Engineer: The target is a response regulator receiver domain-containing protein from Alphaproteobacteria.

Target sequence: MPEEIFPFAVVADDDALARISSADILENAGFHVLEAADVNQALQILESNGQEVTLLLTDVRMPPNDRTGFELARECAASWPHISILVASGVAEPSPGDLPDGAIFIRKPLSSQRIYDRLQVLLPLSAQPALLKAAV

Starting binder sequence: GKLPYDLQLKTRTMANDNGKLDENKRLRVIYVTDKDGNLVPVAELDVSGLSEKEIEAKKDELAEKVNAGLEKLGVDEEKREEYAEEFAKIIAEQ

Analyst: All the structures and binding effects here are computed estimates, which only experiments could confirm.

Engineer: What happens with valine in place of the binder's Glu44, which rests against the target's Ala16, Leu17 and Ile20?

Analyst: Predicted binding is about the same, so the starting design remains the template, the one each new mutant is built on. Valine still meets the target's Leu17 and Ile20, suggesting that this strand position can do without a negative charge.

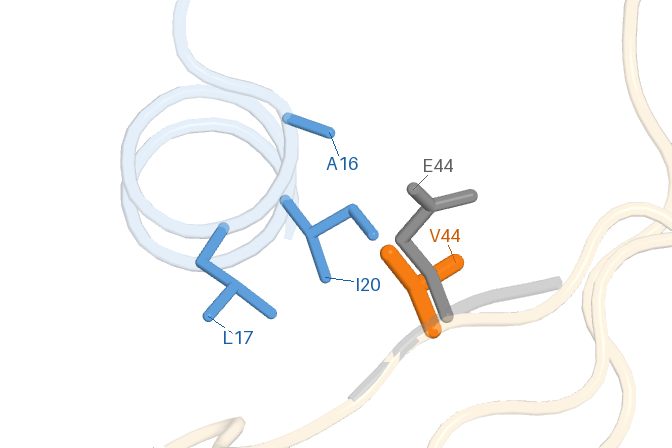
Valine (orange) in place of the binder's Glu44 (gray), with the target's Ala16, Leu17 and Ile20 in blue. Each close-up shows one of several predicted models, with close polar atoms joined by dashes; the discussion ignores those that don't recur across predictions.

Engineer: The binder's Arg12, on its first strand, forms salt bridges with the target's Asp24, Glu27 and Glu35. What about histidine there?

Analyst: That swap is computed to be strongly unfavorable, and no reliable binding arrangement emerges. Histidine is shorter and mostly uncharged, so it probably cannot satisfy this acidic patch.

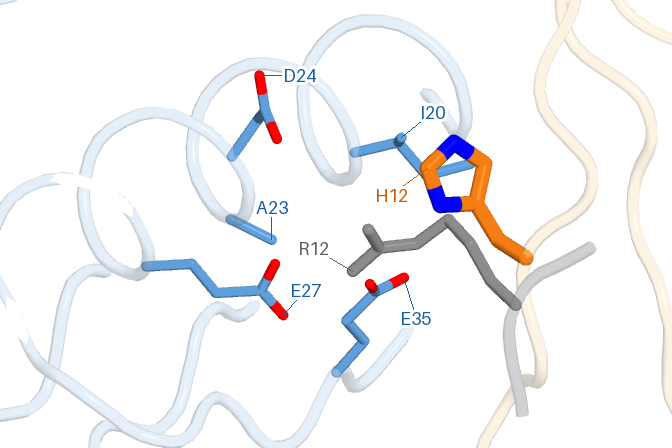
Histidine in place of the binder's Arg12, with the target's Ile20, Ala23, Asp24, Glu27 and Glu35.

Engineer: And tryptophan in place of Val29, on the binder's second strand, against the target's Ile20?

Analyst: It is predicted to impair binding severely. The binder's placement becomes uncertain, perhaps because the large ring cannot fit where valine sits.

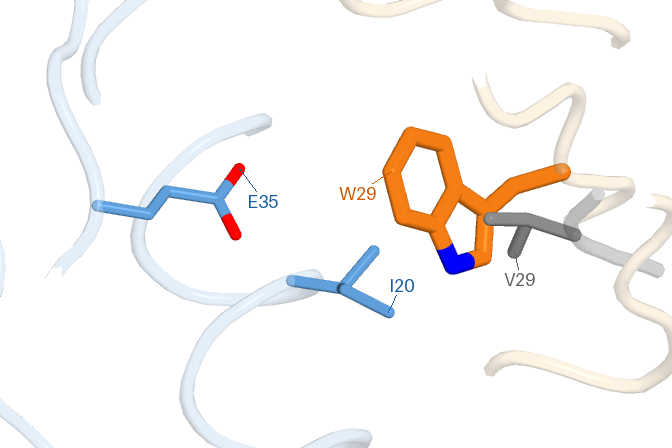
Tryptophan in place of the binder's Val29, with the target's Ile20 and Glu35.

Engineer: Suppose the binder has asparagine in place of Asp17, which grazes the target's Gln44, and valine in place of Tyr31, which lies against the target's Asp24 and hydrogen-bonds to it.

Analyst: This mutant is computed to be very unfavorable, with no dependable complex. Valine lacks tyrosine's reach and hydroxyl group, a plausible cause, although the effects of the swaps cannot be separated.

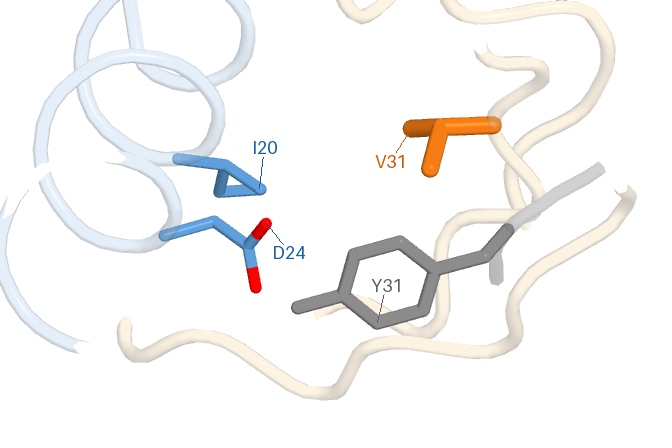
Valine in place of the binder's Tyr31, with the target's Ile20 and Asp24.

Engineer: How about methionine in place of the binder's Tyr31, the partner of the target's Asp24, with leucine in place of Glu44, beside the target's Ala16, Leu17 and Ile20?

Analyst: Together they are predicted to impair binding greatly, leaving no trustworthy contacts. Since valine is tolerated at binder position 44, losing the tyrosine is the likelier cause, but leucine may contribute.

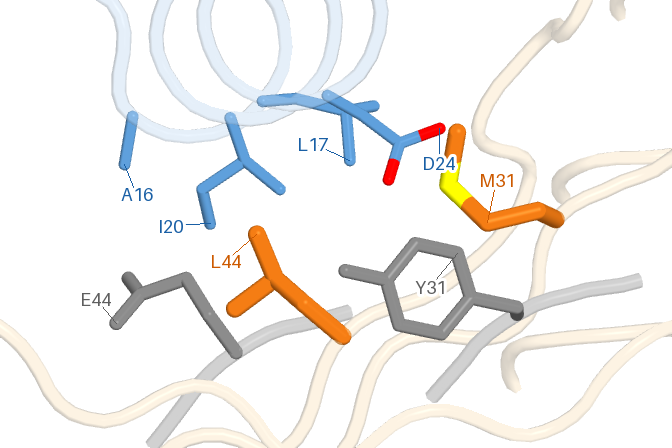
Leucine and methionine in place of the binder's Glu44 and Tyr31, with the target's Ala16, Leu17, Ile20 and Asp24.

Engineer: Take lysine in place of the binder's Asn18, a loop residue with a backbone hydrogen bond to the target's Ser48, plus glycine in place of Ala43, which just brushes the target's Leu17.

Analyst: The pair is predicted to improve binding, and both swaps enter the template. Lys18 only skims the target's Asn49, and Gly43 stays in marginal contact with the target's Leu17. These contacts do not explain the gain, and neither swap can be credited alone.

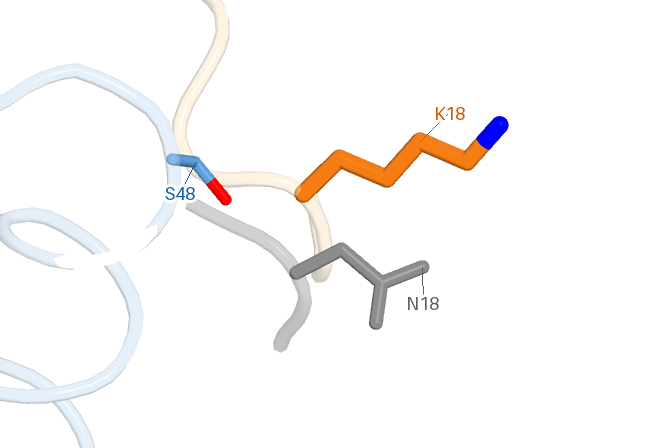
Lysine in place of the binder's Asn18, with the target's Ser48.

Engineer: Now the binder's Ala15 lightly touches the target's Leu34, and its Glu44 lies against the target's Ala16 and Ile20. What about lysine in place of Ala15 and arginine in place of Glu44?

Analyst: That combination is computed to be highly unfavorable, and the binder has no convincing placement. Both swaps put long, positive side chains near nonpolar surface, so either could be responsible.

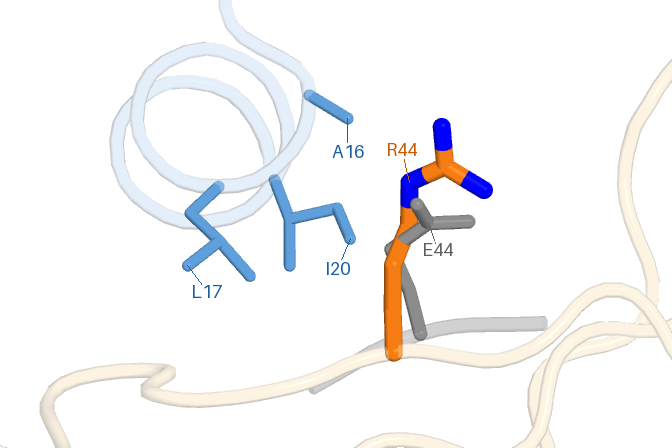
Arginine in place of the binder's Glu44, with the target's Ala16, Leu17 and Ile20.

Engineer: Pro41, on the binder's third strand, sits against the target's Ile20 and Ser21. How does isoleucine fare there?

Analyst: It is predicted to impair binding sharply, and the resulting arrangement is unreliable. Proline's compact ring may fit this target helix, or shape the binder's backbone, in a way a branched side chain cannot.

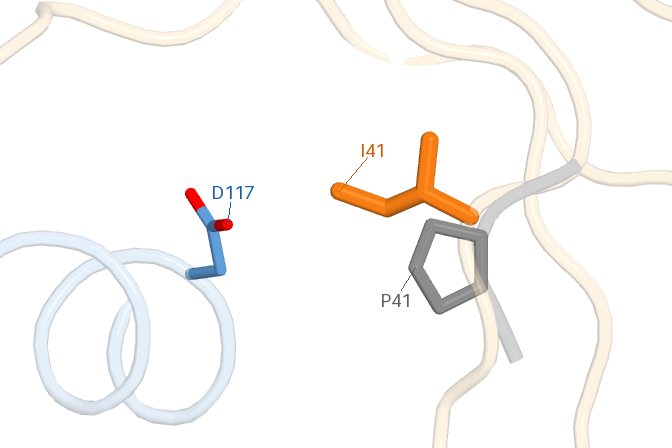
Isoleucine in place of the binder's Pro41, with the target's Asp117 and the earlier binder overlaid on the new pose.

Engineer: What about serine in place of Lys58, in the binder's first helix, which makes no consistent target contact?

Analyst: The swap is computed to be roughly neutral and is not kept. Serine has no steady contact either, which probably explains the result, though the binder's Gly19 loses its backbone hydrogen bond to the target's Asn49.

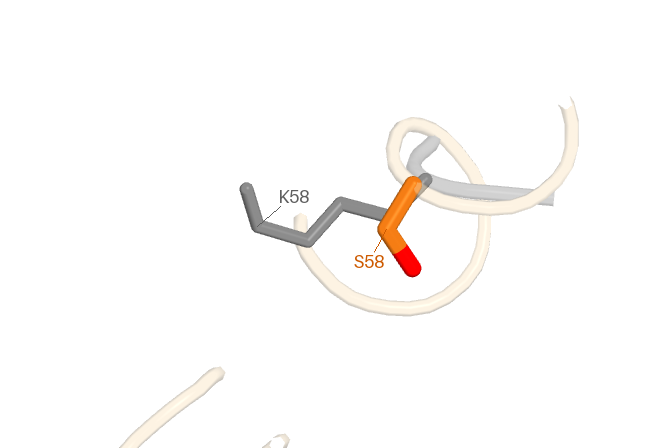
Serine in place of the binder's Lys58, with no target residue near enough to draw.

Engineer: And valine in place of the binder's Ala15, the loop residue that grazes the target's Leu34?

Analyst: This is computed to be favorable, and it joins the template. Valine nestles against the target's Leu34 and Ile45, while the binder's Lys20 now leans on the target's Ser48 and hydrogen-bonds to its backbone and to neighboring Asn49. The added nonpolar bulk likely fills a gap and settles the loop.

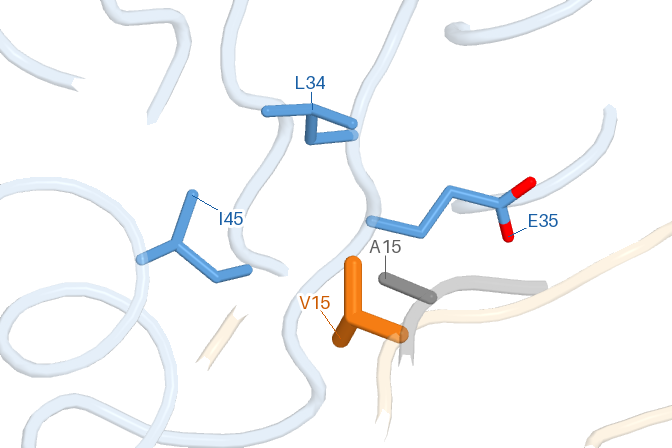
Valine in place of the binder's Ala15, with the target's Leu34, Glu35 and Ile45.

Engineer: In this template, the binder's Arg12 touches the target's Ile20 as well as pairing with its Asp24, Glu27 and Glu35. What does tryptophan do there?

Analyst: Tryptophan is predicted to impair binding drastically, with no well-defined complex. A bulky, neutral ring cannot form salt bridges, which is the probable reason.

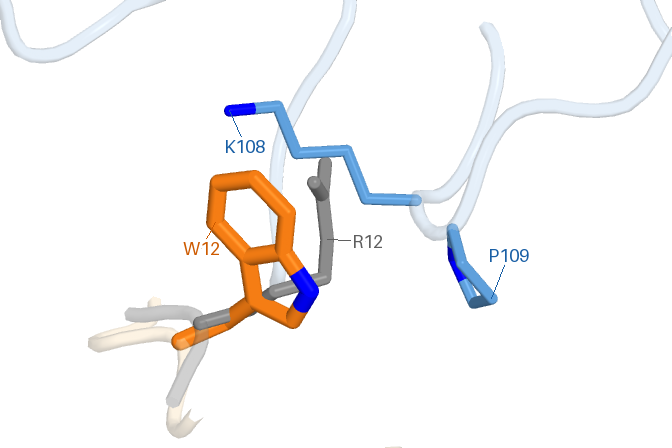
Tryptophan in place of the binder's Arg12, with the target's Lys108 and Pro109 and the earlier binder overlaid on the new pose.

Engineer: What about lysine in place of the binder's Glu44, next to the target's Ala16 and Ile20?

Analyst: The charge reversal is computed to be strongly unfavorable, and the contacts become uncertain. Given that valine is tolerated in the starting design, the trouble seems to be gaining a long, positive side chain more than losing the acid. The mutant with arginine here fits that reading.

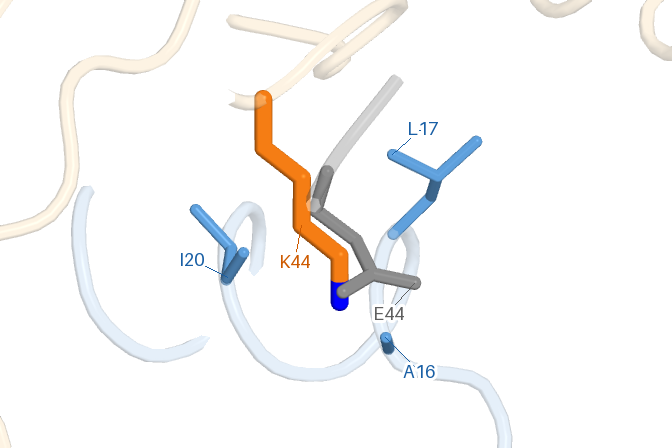
Lysine in place of the binder's Glu44, with the target's Ala16, Leu17 and Ile20.

Engineer: How does histidine in place of the binder's Arg12, facing the target's Ile20 and acidic patch, behave in the current template?

Analyst: Again it is predicted to impair binding severely, without a credible binding arrangement. The swaps adopted since apparently cannot make up for the missing charge.

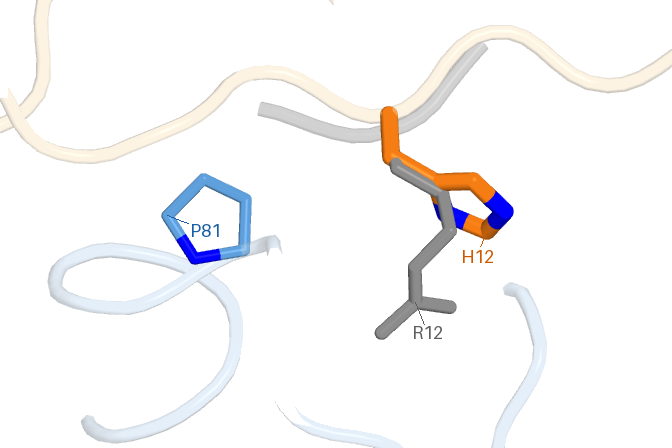
Histidine in place of the binder's Arg12, with the target's Pro81 and the earlier binder superimposed on the new pose.

Engineer: Suppose histidine in place of the salt-bridging Arg12 comes with valine in place of Leu27, a binder strand residue that contacts the target's Ile20.

Analyst: That mutant is computed to be very unfavorable, and its placement is doubtful. Histidine alone does comparable damage, so this says little about the valine.

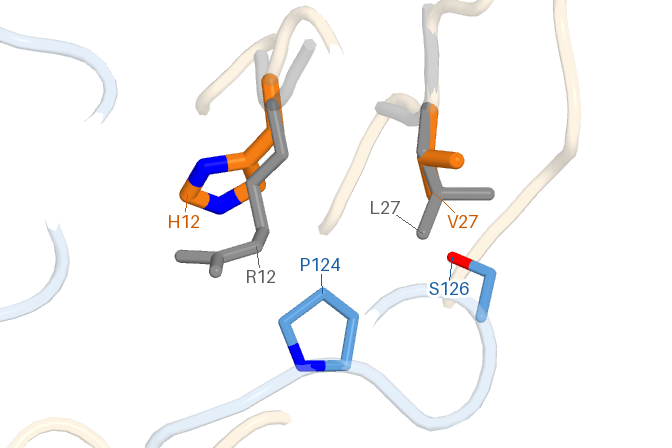
Histidine and valine in place of the binder's Arg12 and Leu27, with the target's Pro124 and Ser126 and the earlier binder overlaid on the new pose.

Engineer: What if the binder takes proline in place of Asp17, which brushes the target's Gln44, and valine in place of Pro41, which meets the target's Ile20 and Ser21?

Analyst: These swaps are predicted to impair binding greatly, and no clear interface remains. Valine may share isoleucine's difficulty at binder position 41, but the new proline could also distort the loop.

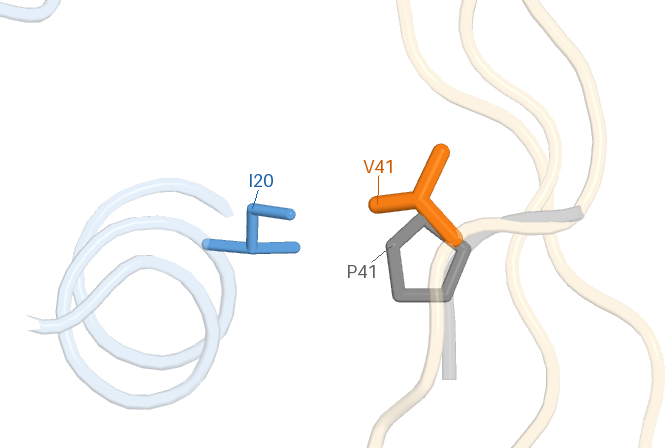
Valine in place of the binder's Pro41, with the target's Ile20 and the earlier binder superimposed on the new pose.

Engineer: And tyrosine in place of Met14, a binder loop residue lying against the target's Glu35?

Analyst: It is computed to be unfavorable, so methionine stays. Tyrosine keeps that contact, but the binder shifts. Its Val15 trades the target's Ile45 for His32, its Arg12 leaves the target's Ile20, and its Lys18 loses a backbone hydrogen bond that the template makes to the target's Ser48. The rigid ring probably fits less easily than flexible methionine.

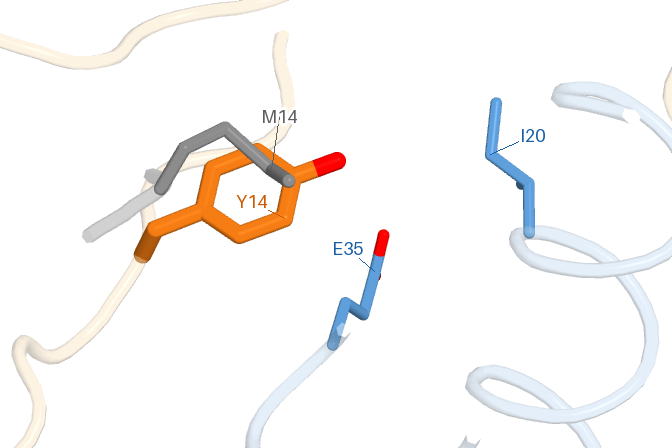
Tyrosine in place of the binder's Met14, with the target's Ile20 and Glu35 and the earlier binder overlaid on the new pose.

Engineer: Consider valine in place of the binder's Arg12, at the acidic patch, with glutamate in place of its Lys20, which hydrogen-bonds to the target's Ser48 and Asn49.

Analyst: The pair is predicted to impair binding heavily, with no reliable complex. Valine cannot pair with acids, and glutamate cannot donate hydrogen bonds as lysine's side chain does, so both may matter.

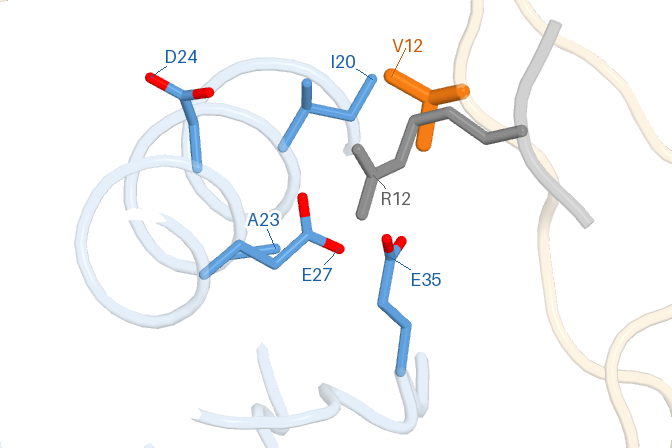
Valine in place of the binder's Arg12, with the target's Ile20, Ala23, Asp24, Glu27 and Glu35.

Engineer: What about tyrosine in place of the binder's Arg12, opposite the target's Ile20 and those same acids?

Analyst: Tyrosine is computed to be highly unfavorable, leaving the binder's position unresolved. Its hydroxyl can donate a hydrogen bond, but that appears to be no substitute for a positive charge.

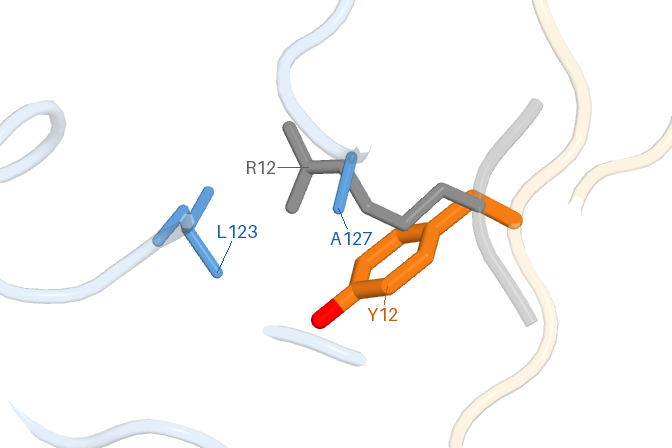
Tyrosine in place of the binder's Arg12, with the target's Leu123 and Ala127 and the earlier binder superimposed on the new pose.

Engineer: And lysine in place of the binder's Arg12, with its contacts to the target's Ile20, Asp24, Glu27 and Glu35?

Analyst: Lysine is predicted to improve binding and becomes part of the template. It keeps salt bridges to the target's Asp24 and Glu35, while giving up Glu27 and Ile20. A positive charge on a long, flexible chain seems to be what the other replacements lack. The contacts do not explain its advantage over arginine.

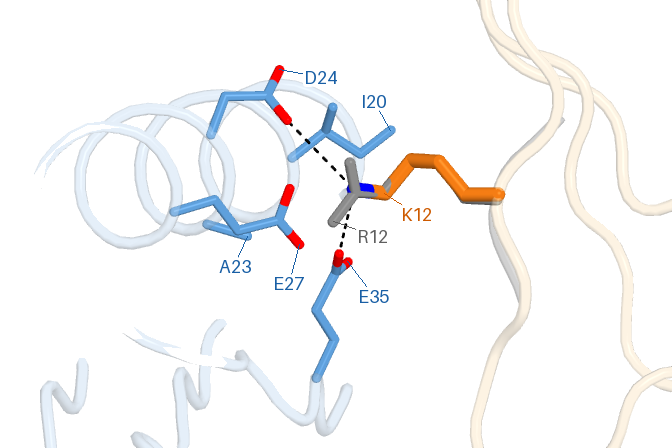
Lysine in place of the binder's Arg12, with the target's Ile20, Ala23, Asp24, Glu27 and Glu35.

Engineer: Which design comes out best overall?

Analyst: The one with lysine in place of Arg12, valine in place of Ala15, lysine in place of Asn18 and glycine in place of Ala43. Together these are predicted to improve binding greatly over the start, with a confidently modelled interface.

Final binder sequence: GKLPYDLQLKTKTMVNDKGKLDENKRLRVIYVTDKDGNLVPVGELDVSGLSEKEIEAKKDELAEKVNAGLEKLGVDEEKREEYAEEFAKIIAEQ

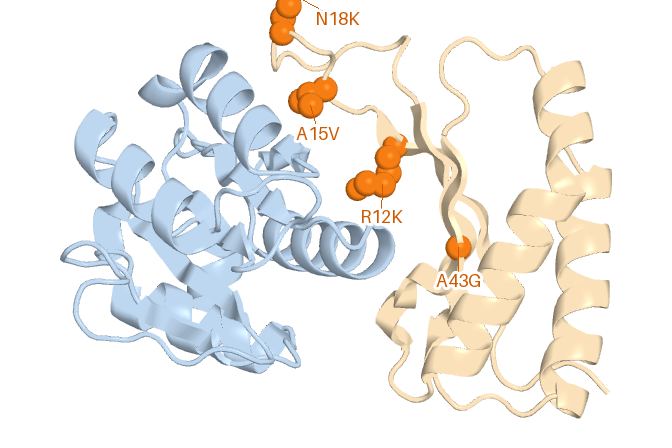
The whole final complex, with the target pale blue, the binder pale orange and the side chains that differ from the start as orange spheres.

Engineer: So what does this target want from a binder?

Analyst: The predictions favor a long, positive side chain at binder position 12, lysine ahead of arginine, to pair with the target's Asp24 and Glu35. They also favor keeping the cluster around the target's Ile20, formed by the binder's Leu27, Val29, Tyr31, Pro41 and Glu44. Compact side chains appear to suit positions 29 and 41, and position 44 accepts glutamate or valine. The binder's Tyr31 adds a hydrogen bond to the target's Asp24 and looks worth keeping, though it is only ever changed alongside another residue.

In the binder's loop, they favor flexible Met14 against the target's Glu35 and a modest nonpolar side chain, Val15, against the target's Leu34 and Ile45. Nearby, the backbone of the binder's Lys18 and Gly19 and the side chain of its Lys20 supply hydrogen bonds along the target's Gln44, Ser48 and Asn49.

On the binder, the predictions argue against uncharged residues at position 12, large aromatic rings at 14 or 29, a branched replacement for Pro41 and a positive charge at 44.